The target is the archaeal sulfurtransferase complex subunit TusC.

Target sequence: MMDFTERKVLILVSNKPFGKITAAEGWRAAVGMFGMDHESQLLFIGDGVYGLMKDQDIVPIRMFKSTFESFDGIISASKKSLEERNIDASEIFEEVQILEEAEVAKTLIENEVIISF

Starting minibinder sequence: GPKPEPKIIIIVEGEGEEAMRERKRVVKAILEPALRALKKSDDKEFREGIIHSVRAIIHQHGKDNPEMLDFILKTIKDILDSN

A model of the two together, with the target as the first chain:
Amino acid sequence: MMDFTERKVLILVSNKPFGKITAAEGWRAAVGMFGMDHESQLLFIGDGVYGLMKDQDIVPIRMFKSTFESFDGIISASKKSLEERNIDASEIFEEVQILEEAEVAKTLIENEVIISF
Amino acid sequence: GPKPEPKIIIIVEGEGEEAMRERKRVVKAILEPALRALKKSDDKEFREGIIHSVRAIIHQHGKDNPEMLDFILKTIKDILDSN
Repeated sequence: MMDFTERKVLILVSNKPFGKITAAEGWRAAVGMFGMDHESQLLFIGDGVYGLMKDQDIVPIRMFKSTFESFDGIISASKKSLEERNIDASEIFEEVQILEEAEVAKTLIENEVIISF
Repeated sequence: GPKPEPKIIIIVEGEGEEAMRERKRVVKAILEPALRALKKSDDKEFREGIIHSVRAIIHQHGKDNPEMLDFILKTIKDILDSN
């Protein structure tokens, strides 16, 4: 943490999840930002979108995801990334906002800090 | 429009070849949607926000790292030259 000022923080998840600890890292970081009085949102791009599949072992992420959502945290995914991987909207968590490329770009530039996973 | 110069901090821990590969992958994952949007938009404030973000990436990751700078500049060129 760089200072105590409230920040807009983007947690950018672009790595394919493998292993329980790696899968949870982005979600845990996103929750942690709210615990430090920062505003945070999650954006999944590239291979990171595999972390949003309904058909996964949800136990490693369940509590972090539920907590993040209780803070009204925004969960977004790149439409292009989903299409490139042939992932249909019905295959990912229903809470996810699917973003067009312009919306992805807007998300990237409107946040003050980007932390990648 | 975007606020005055956002501070972009990209965190990839470590040194060595694997960490460098990871930094390149993350930087490219950010640059691609940003620069594609830049090519398609005529909204001045939106374009300025993208340019500021790209400039921050170059400063933070390329200024004192010639390999990263070369990668960033080539990536920008490739995206801007593509259809």

All structures and binding effects described here are predicted by computation, not measured.

## Variant 1: Arg36Asp

Arg36Asp, in the binder's first helix, is expected to help. Arg36 sits close to target Lys80, positive against positive, while the aspartate forms no lasting contact, so the benefit probably comes from relieving repulsion. This variant becomes the reference, the best design so far, on which later replacements are built and judged.

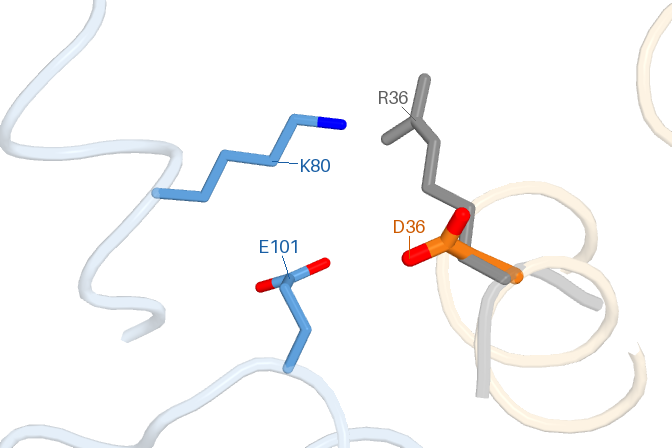
Arg36Asp near target Lys80 and Glu101, with the old side chain gray, the new one orange and target residues blue. These views use one predicted model apiece and draw its polar contacts as dashes; the text goes by what most predictions agree on, which may be fewer bonds.

## Variant 2: Glu22Asn and Ala37Val

With Glu22Asn and Ala37Val in the first helix, the modelled interface deteriorates sharply. Position 22 loses its hydrogen bond to target Asn15, and Val37 presses against target Glu101, Ala102 and Ala105. Binder Asp36 gains a salt bridge to target Lys80 but nears the like-charged Glu101, while binder Pro33 leaves target Leu108. Either replacement could be responsible, and neither is kept.

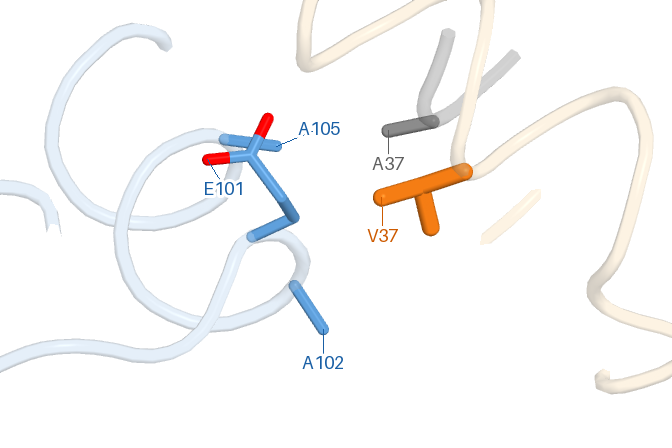
Ala37Val beside target Glu101, Ala102 and Ala105.

## Variant 3: Arg25Met and Ile50Arg

Combining Arg25Met in the first helix with Ile50Arg in the second gives a design predicted to bind far worse. In the reference, Arg25 hydrogen-bonds to target Ser14 and Asn15, which methionine cannot replicate, and Ile50 lies against target Ile109. The variant cannot be placed reliably on the target, so its contacts are unknown. Both replacements are dropped.

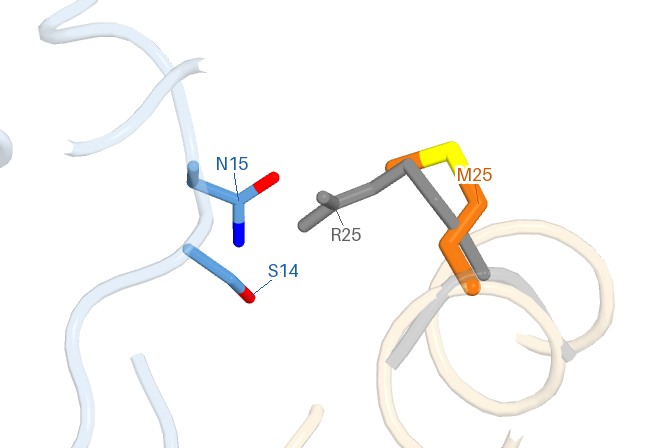
Arg25Met, overlaid on the reference pose, with target Ser14 and Asn15.

## Variant 4: Val26Leu and Ala29Asp

Val26Leu and Ala29Asp, both in the first helix, are together expected to hurt. Position 26 shifts from target Ser116 to Phe117, and binder Ile30 loses target Leu108. Asp29 hydrogen-bonds to target Ser14 but also sets a charge against the hydrophobic Ile45, which may cost more than the bond returns. The two effects cannot be separated, and the reference stands.

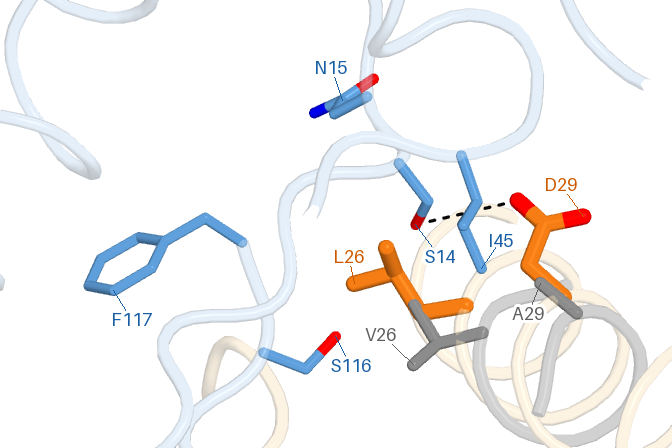
Val26Leu and Ala29Asp among target Ser14, Asn15, Ile45, Ser116 and Phe117.

## Variant 5: Lys7Ile

With Lys7Ile in the binder's strand, the modelled interface improves. Lysine hydrogen-bonds to the backbone of target Leu108, whereas isoleucine rests on target Val113 and pairs backbone to backbone with Glu112 and Ile114. Further along, binder Ile9 and Ile11 gain backbone pairing with target Ser116, and Ile9 meets target Ile115. A beta-branched residue favors an extended chain, which plausibly helps the two strands form a shared sheet. Ile7 is carried forward.

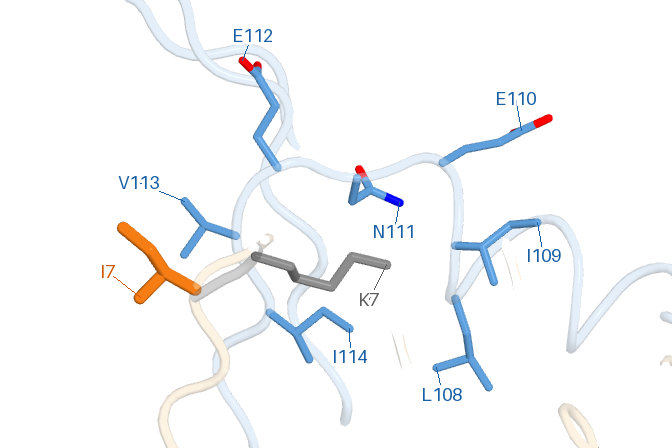
Lys7Ile alongside target residues Leu108 through Ile114.

## Variant 6: Ile11Lys and Ala29Leu

The variant carrying Ile11Lys, in the loop after the strand, and Ala29Leu, in the first helix, is predicted to bind better. Lys11 retains the backbone bond to target Ser116 and the contacts with Ile115 and Phe117. Where Ala29 only grazes target Ile45, Leu29 also reaches Ser14 and Gly46, though lightly. These small shifts do not reveal which replacement matters, and both enter the reference.

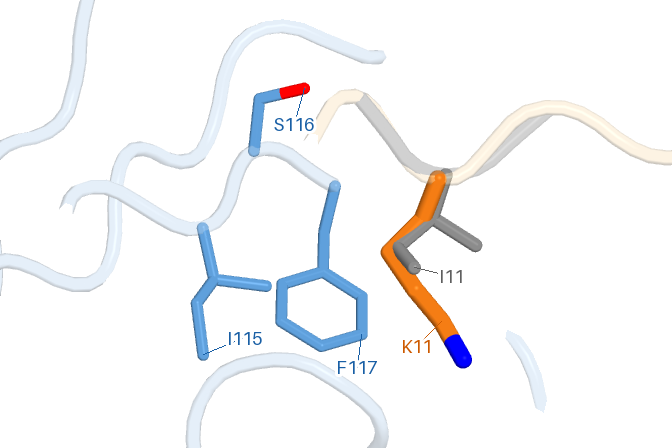
Ile11Lys with target Ile115, Ser116 and Phe117.

## Variant 7: Gly49Phe

Gly49Phe, in the second helix, is expected to hurt badly. Glycine hardly reaches target Ile109, while the ring covers both Ile109 and Glu110. On the strand, however, binder Ile7 loses target Val113 and its backbone bond to Ile114, and binder Ile9 moves from target Ile115 to Val113. The added bulk seems to disturb the strand pairing, and glycine stays.

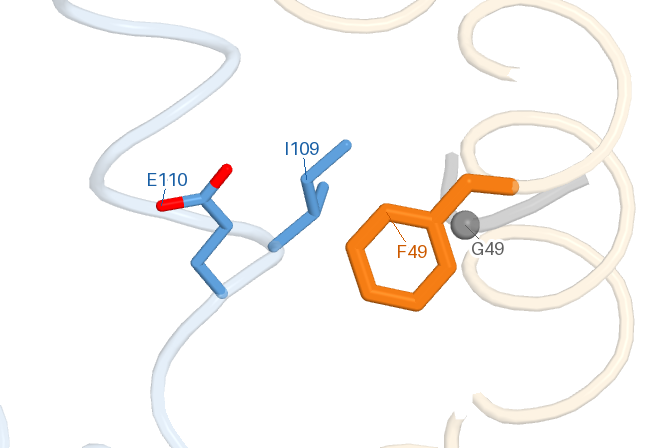
Gly49Phe next to target Ile109 and Glu110.

## Variant 8: Val26Tyr

After Val26Tyr in the first helix, the design is predicted to bind much worse. Valine only brushes target Ser14 and Ser116; tyrosine lies against Ser116 and Phe117 and hydrogen-bonds to Asn15. Meanwhile binder Glu22 loses its own bond to Asn15, and binder Arg25 no longer rests on Ser14. The ring probably crowds this polar cluster, and it is not kept.

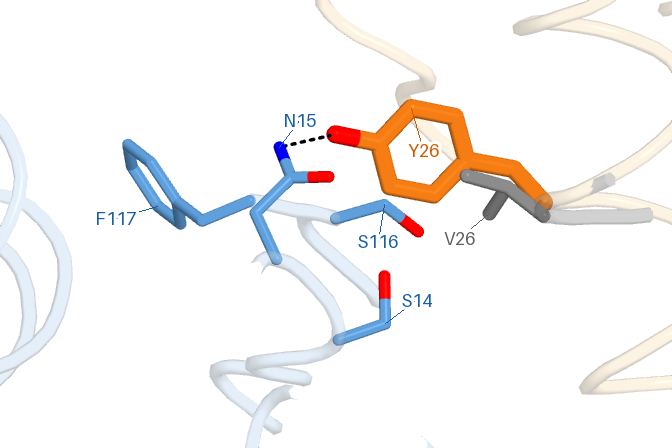
Val26Tyr amid target Ser14, Asn15, Ser116 and Phe117.

## Variant 9: Ile10Asn

With Ile10Asn in the strand, the modelled interface deteriorates. Both residues make only marginal contact with target Ser116, but binder Ile7 loses its hold on target Val113. The effect looks indirect, perhaps through a less stable strand or a weaker binder core. The reference is unchanged.

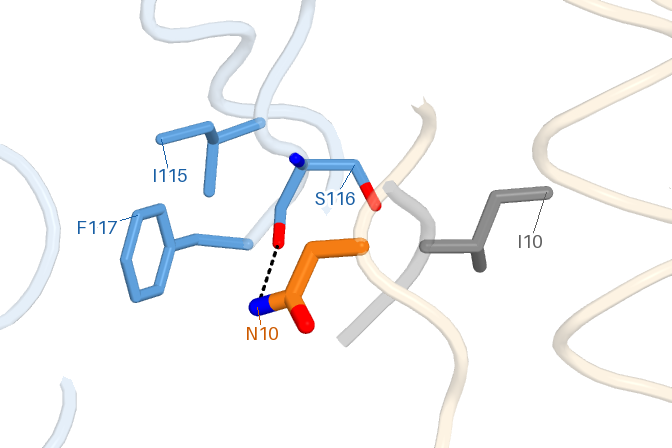
Ile10Asn opposite target Ile115, Ser116 and Phe117.

## Variant 10: Ile10Thr

Ile10Thr, at the same strand position, is also expected to hurt. Contact with target Ser116 remains slight, and gains elsewhere, including a salt bridge from binder Lys11 to target Glu25, do not explain the result. Since threonine is beta-branched too, the two variants suggest that isoleucine's hydrophobic bulk matters here. Ile10 remains.

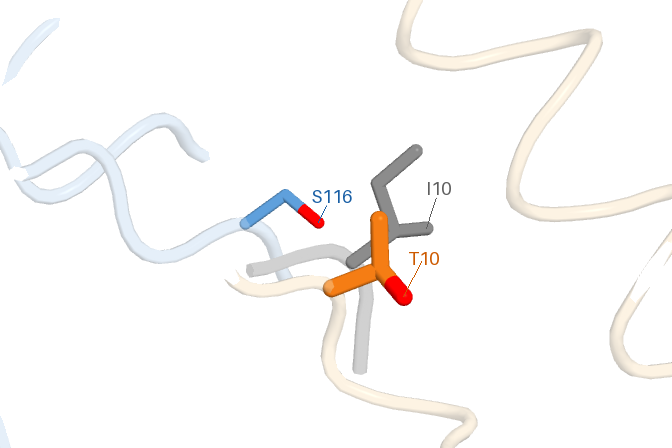
Ile10Thr near target Ser116.

## Variant 11: Pro33Ser

Pro33Ser, in the first helix, yields a design predicted to bind far worse. Proline nestles against target Val104 and Leu108, which the small, polar serine merely skims. Packing is also lost between binder Ile7 and target Val113, and between binder Arg25 and target Ser14. The patch apparently needs a nonpolar partner, and proline is retained.

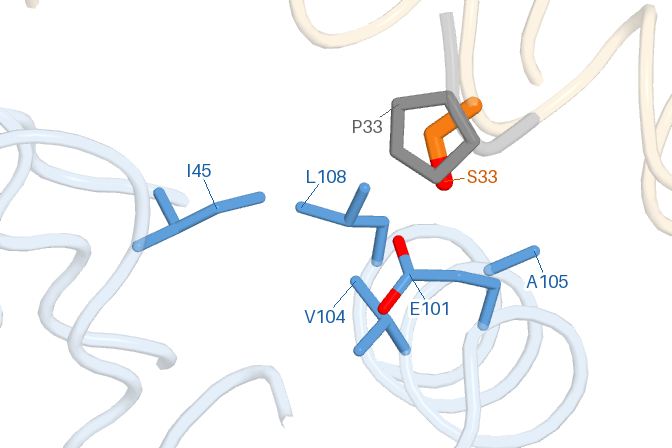
Pro33Ser facing target Ile45, Glu101, Val104, Ala105 and Leu108.

## Variant 12: Asp36Glu

Asp36Glu, in the first helix, is expected to make little difference. Aspartate is only just in reach of target Glu101, and glutamate finds no stable partner. This fits the idea that position 36 mainly needs to avoid a positive charge near target Lys80. The reference keeps Asp36.

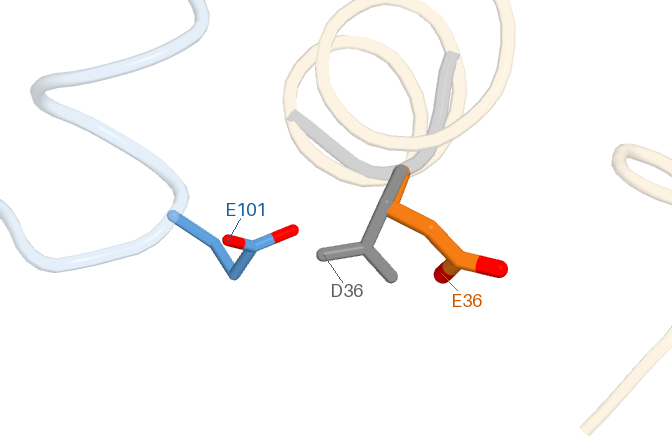
Asp36Glu with target Glu101.

## Variant 13: Pro33Val

The modelled interface deteriorates with Pro33Val in the first helix. Valine preserves the contacts with target Val104 and Leu108 and adds Ala105, yet binder Ile7 loses target Val113 and its backbone bonds to Glu112 and Ile114. Hydrophobicity alone therefore seems insufficient; proline may also shape the helix so that helix and strand can engage together. Valine is set aside.

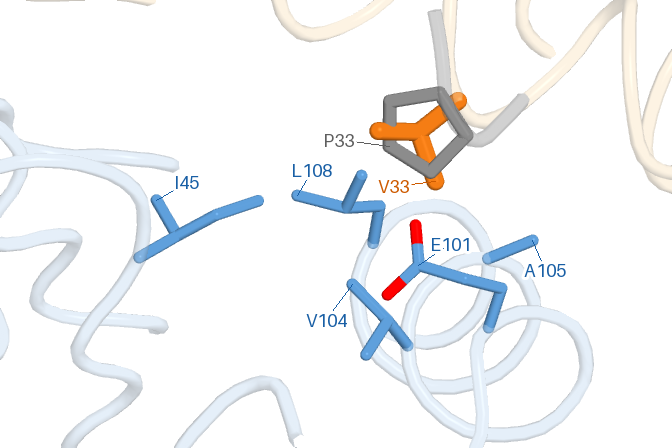
Pro33Val beside target Ile45, Glu101, Val104, Ala105 and Leu108.

## Variant 14: Ser53Leu

Ser53Leu, in the second helix, is expected to help greatly. Serine scarcely meets target Ile109, whereas leucine settles onto both Leu108 and Ile109. Burying these hydrophobic side chains likely outweighs the loosened contact between binder Ile50 and target Ile109. This variant is the new reference.

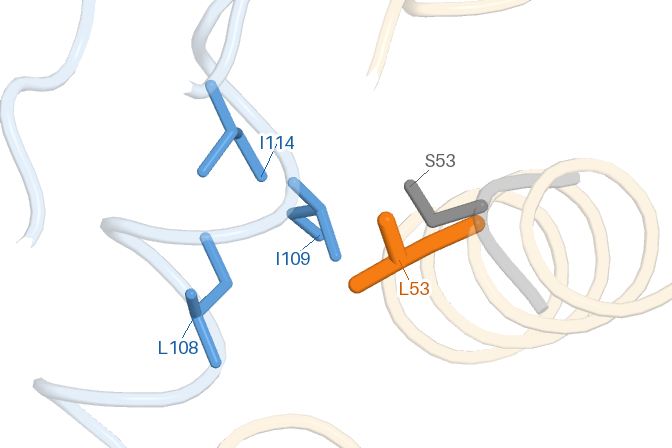
Ser53Leu with target Leu108, Ile109 and Ile114.

## Variant 15: Ile7Val

With Ile7Val in the strand, the design is predicted to bind about as well. Valine keeps the backbone bonds to target Glu112 and Ile114 and the contact with Val113, so a beta-branched hydrophobic residue of either size appears sufficient. Ile7 stays.

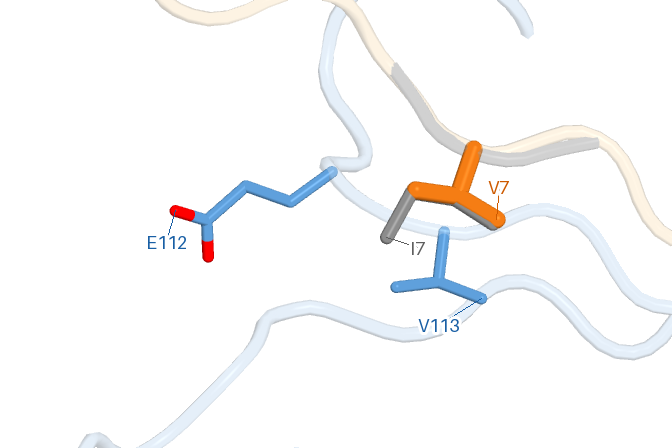
Ile7Val alongside target Glu112 and Val113.

## Variant 16: Ile30Met and Ile50Arg

When Ile30Met in the first helix accompanies Ile50Arg in the second, the modelled interface deteriorates severely. Met30 holds target Leu12 but loses Leu108, which binder Pro33 now contacts. Arg50, like the isoleucine it replaces, only grazes target Ile109. Both variants containing Ile50Arg fare very poorly, which makes it suspect, but it is never tested alone. Neither replacement is adopted.

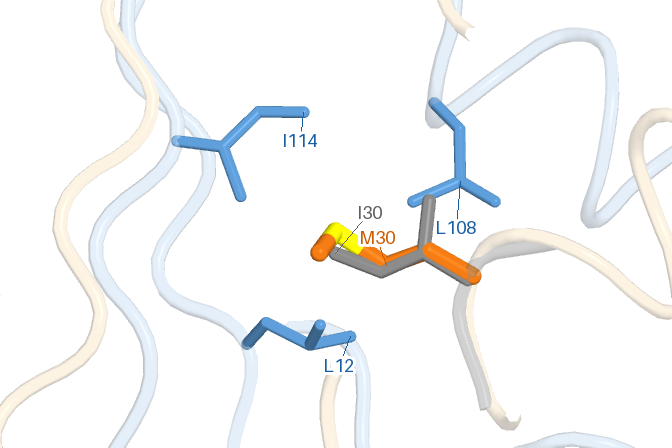
Ile30Met among target Leu12, Leu108 and Ile114.

## Variant 17: Ala34Val

Ala34Val, in the first helix, is expected neither to help nor to hurt. Valine turns a light touch on target Ala105 into packing against Ala105 and Leu108, and binder Ile50 regains target Ile109. The contacts do not show why this brings no benefit. Alanine remains in the reference.

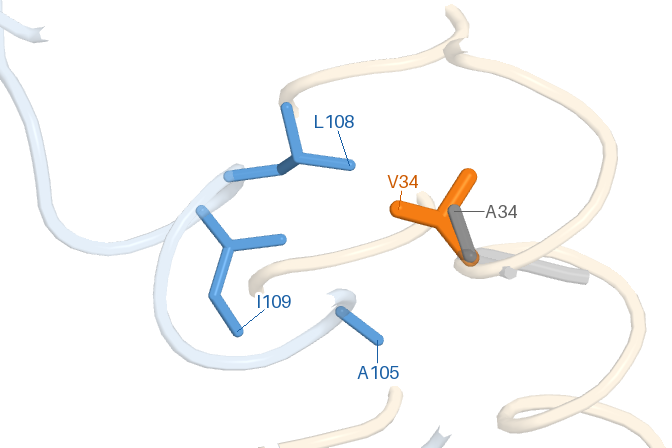
Ala34Val near target Ala105, Leu108 and Ile109.

## Variant 18: Lys11Gln

Lys11Gln, in the loop after the strand, leaves predicted binding essentially unchanged. Glutamine still lies against target Phe117 and hydrogen-bonds to the Ser116 backbone, while adding contact with Ile115. The positive charge thus seems dispensable, though the reference keeps Lys11.

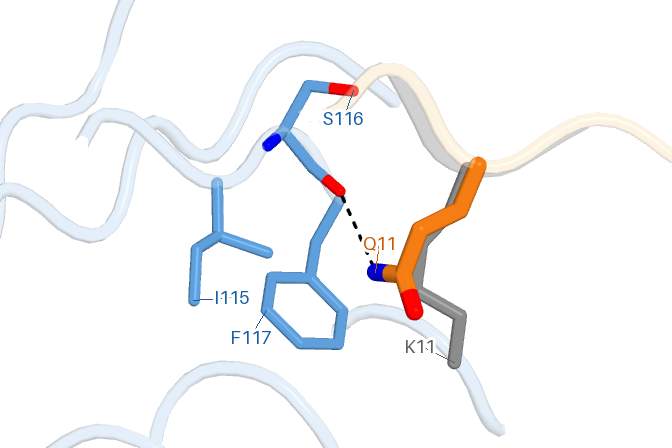
Lys11Gln beside target Ile115, Ser116 and Phe117.

## The resulting design

The best design overall is variant 14, which carries Lys7Ile, Ile11Lys, Ala29Leu, Arg36Asp and Ser53Leu and is predicted to bind far better than the start.

Final sequence: GPKPEPIIIIKVEGEGEEAMRERKRVVKLILEPALDALKKSDDKEFREGIIHLVRAIIHQHGKDNPEMLDFILKTIKDILDSN

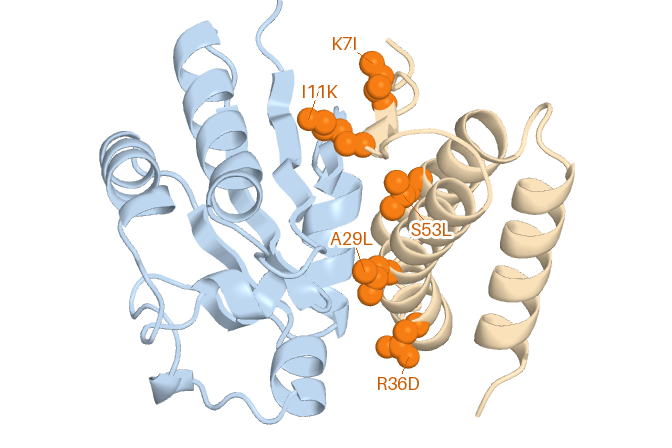
The whole final complex, with the target pale blue, the binder pale orange and side chains that differ from the start as orange spheres.

## What TusC wants from a binder

The predictions favor a binder strand that pairs with target Glu112 to Ser116 through the backbone of binder positions 7, 9 and 11. Isoleucine or valine suits position 7, Ile9 covers target Ile115, and lysine or glutamine serves at 11. Position 10 does better with isoleucine than with the polar residues tried, despite hardly meeting the target.

They also favor nonpolar cover for the target helix from Val104 to Ile109, supplied by binder Ile30, Pro33, Phe46 and Leu53. Single replacements give the clearest support to leucine at 53 and proline at 33. Nearby, binder Leu29 lies against target Ile45 and Gly46, while binder Glu22 and Arg25 provide hydrogen bonds at target Ser14 and Asn15, although none of these binder positions is varied alone.

The modelled interface disfavors a positive charge at binder position 36, near target Lys80, and aromatic bulk at 26 or 49; arginine at 50 also warrants caution. Extra contact is not expected to pay when it comes at the expense of the strand pairing or the polar cluster around target Asn15.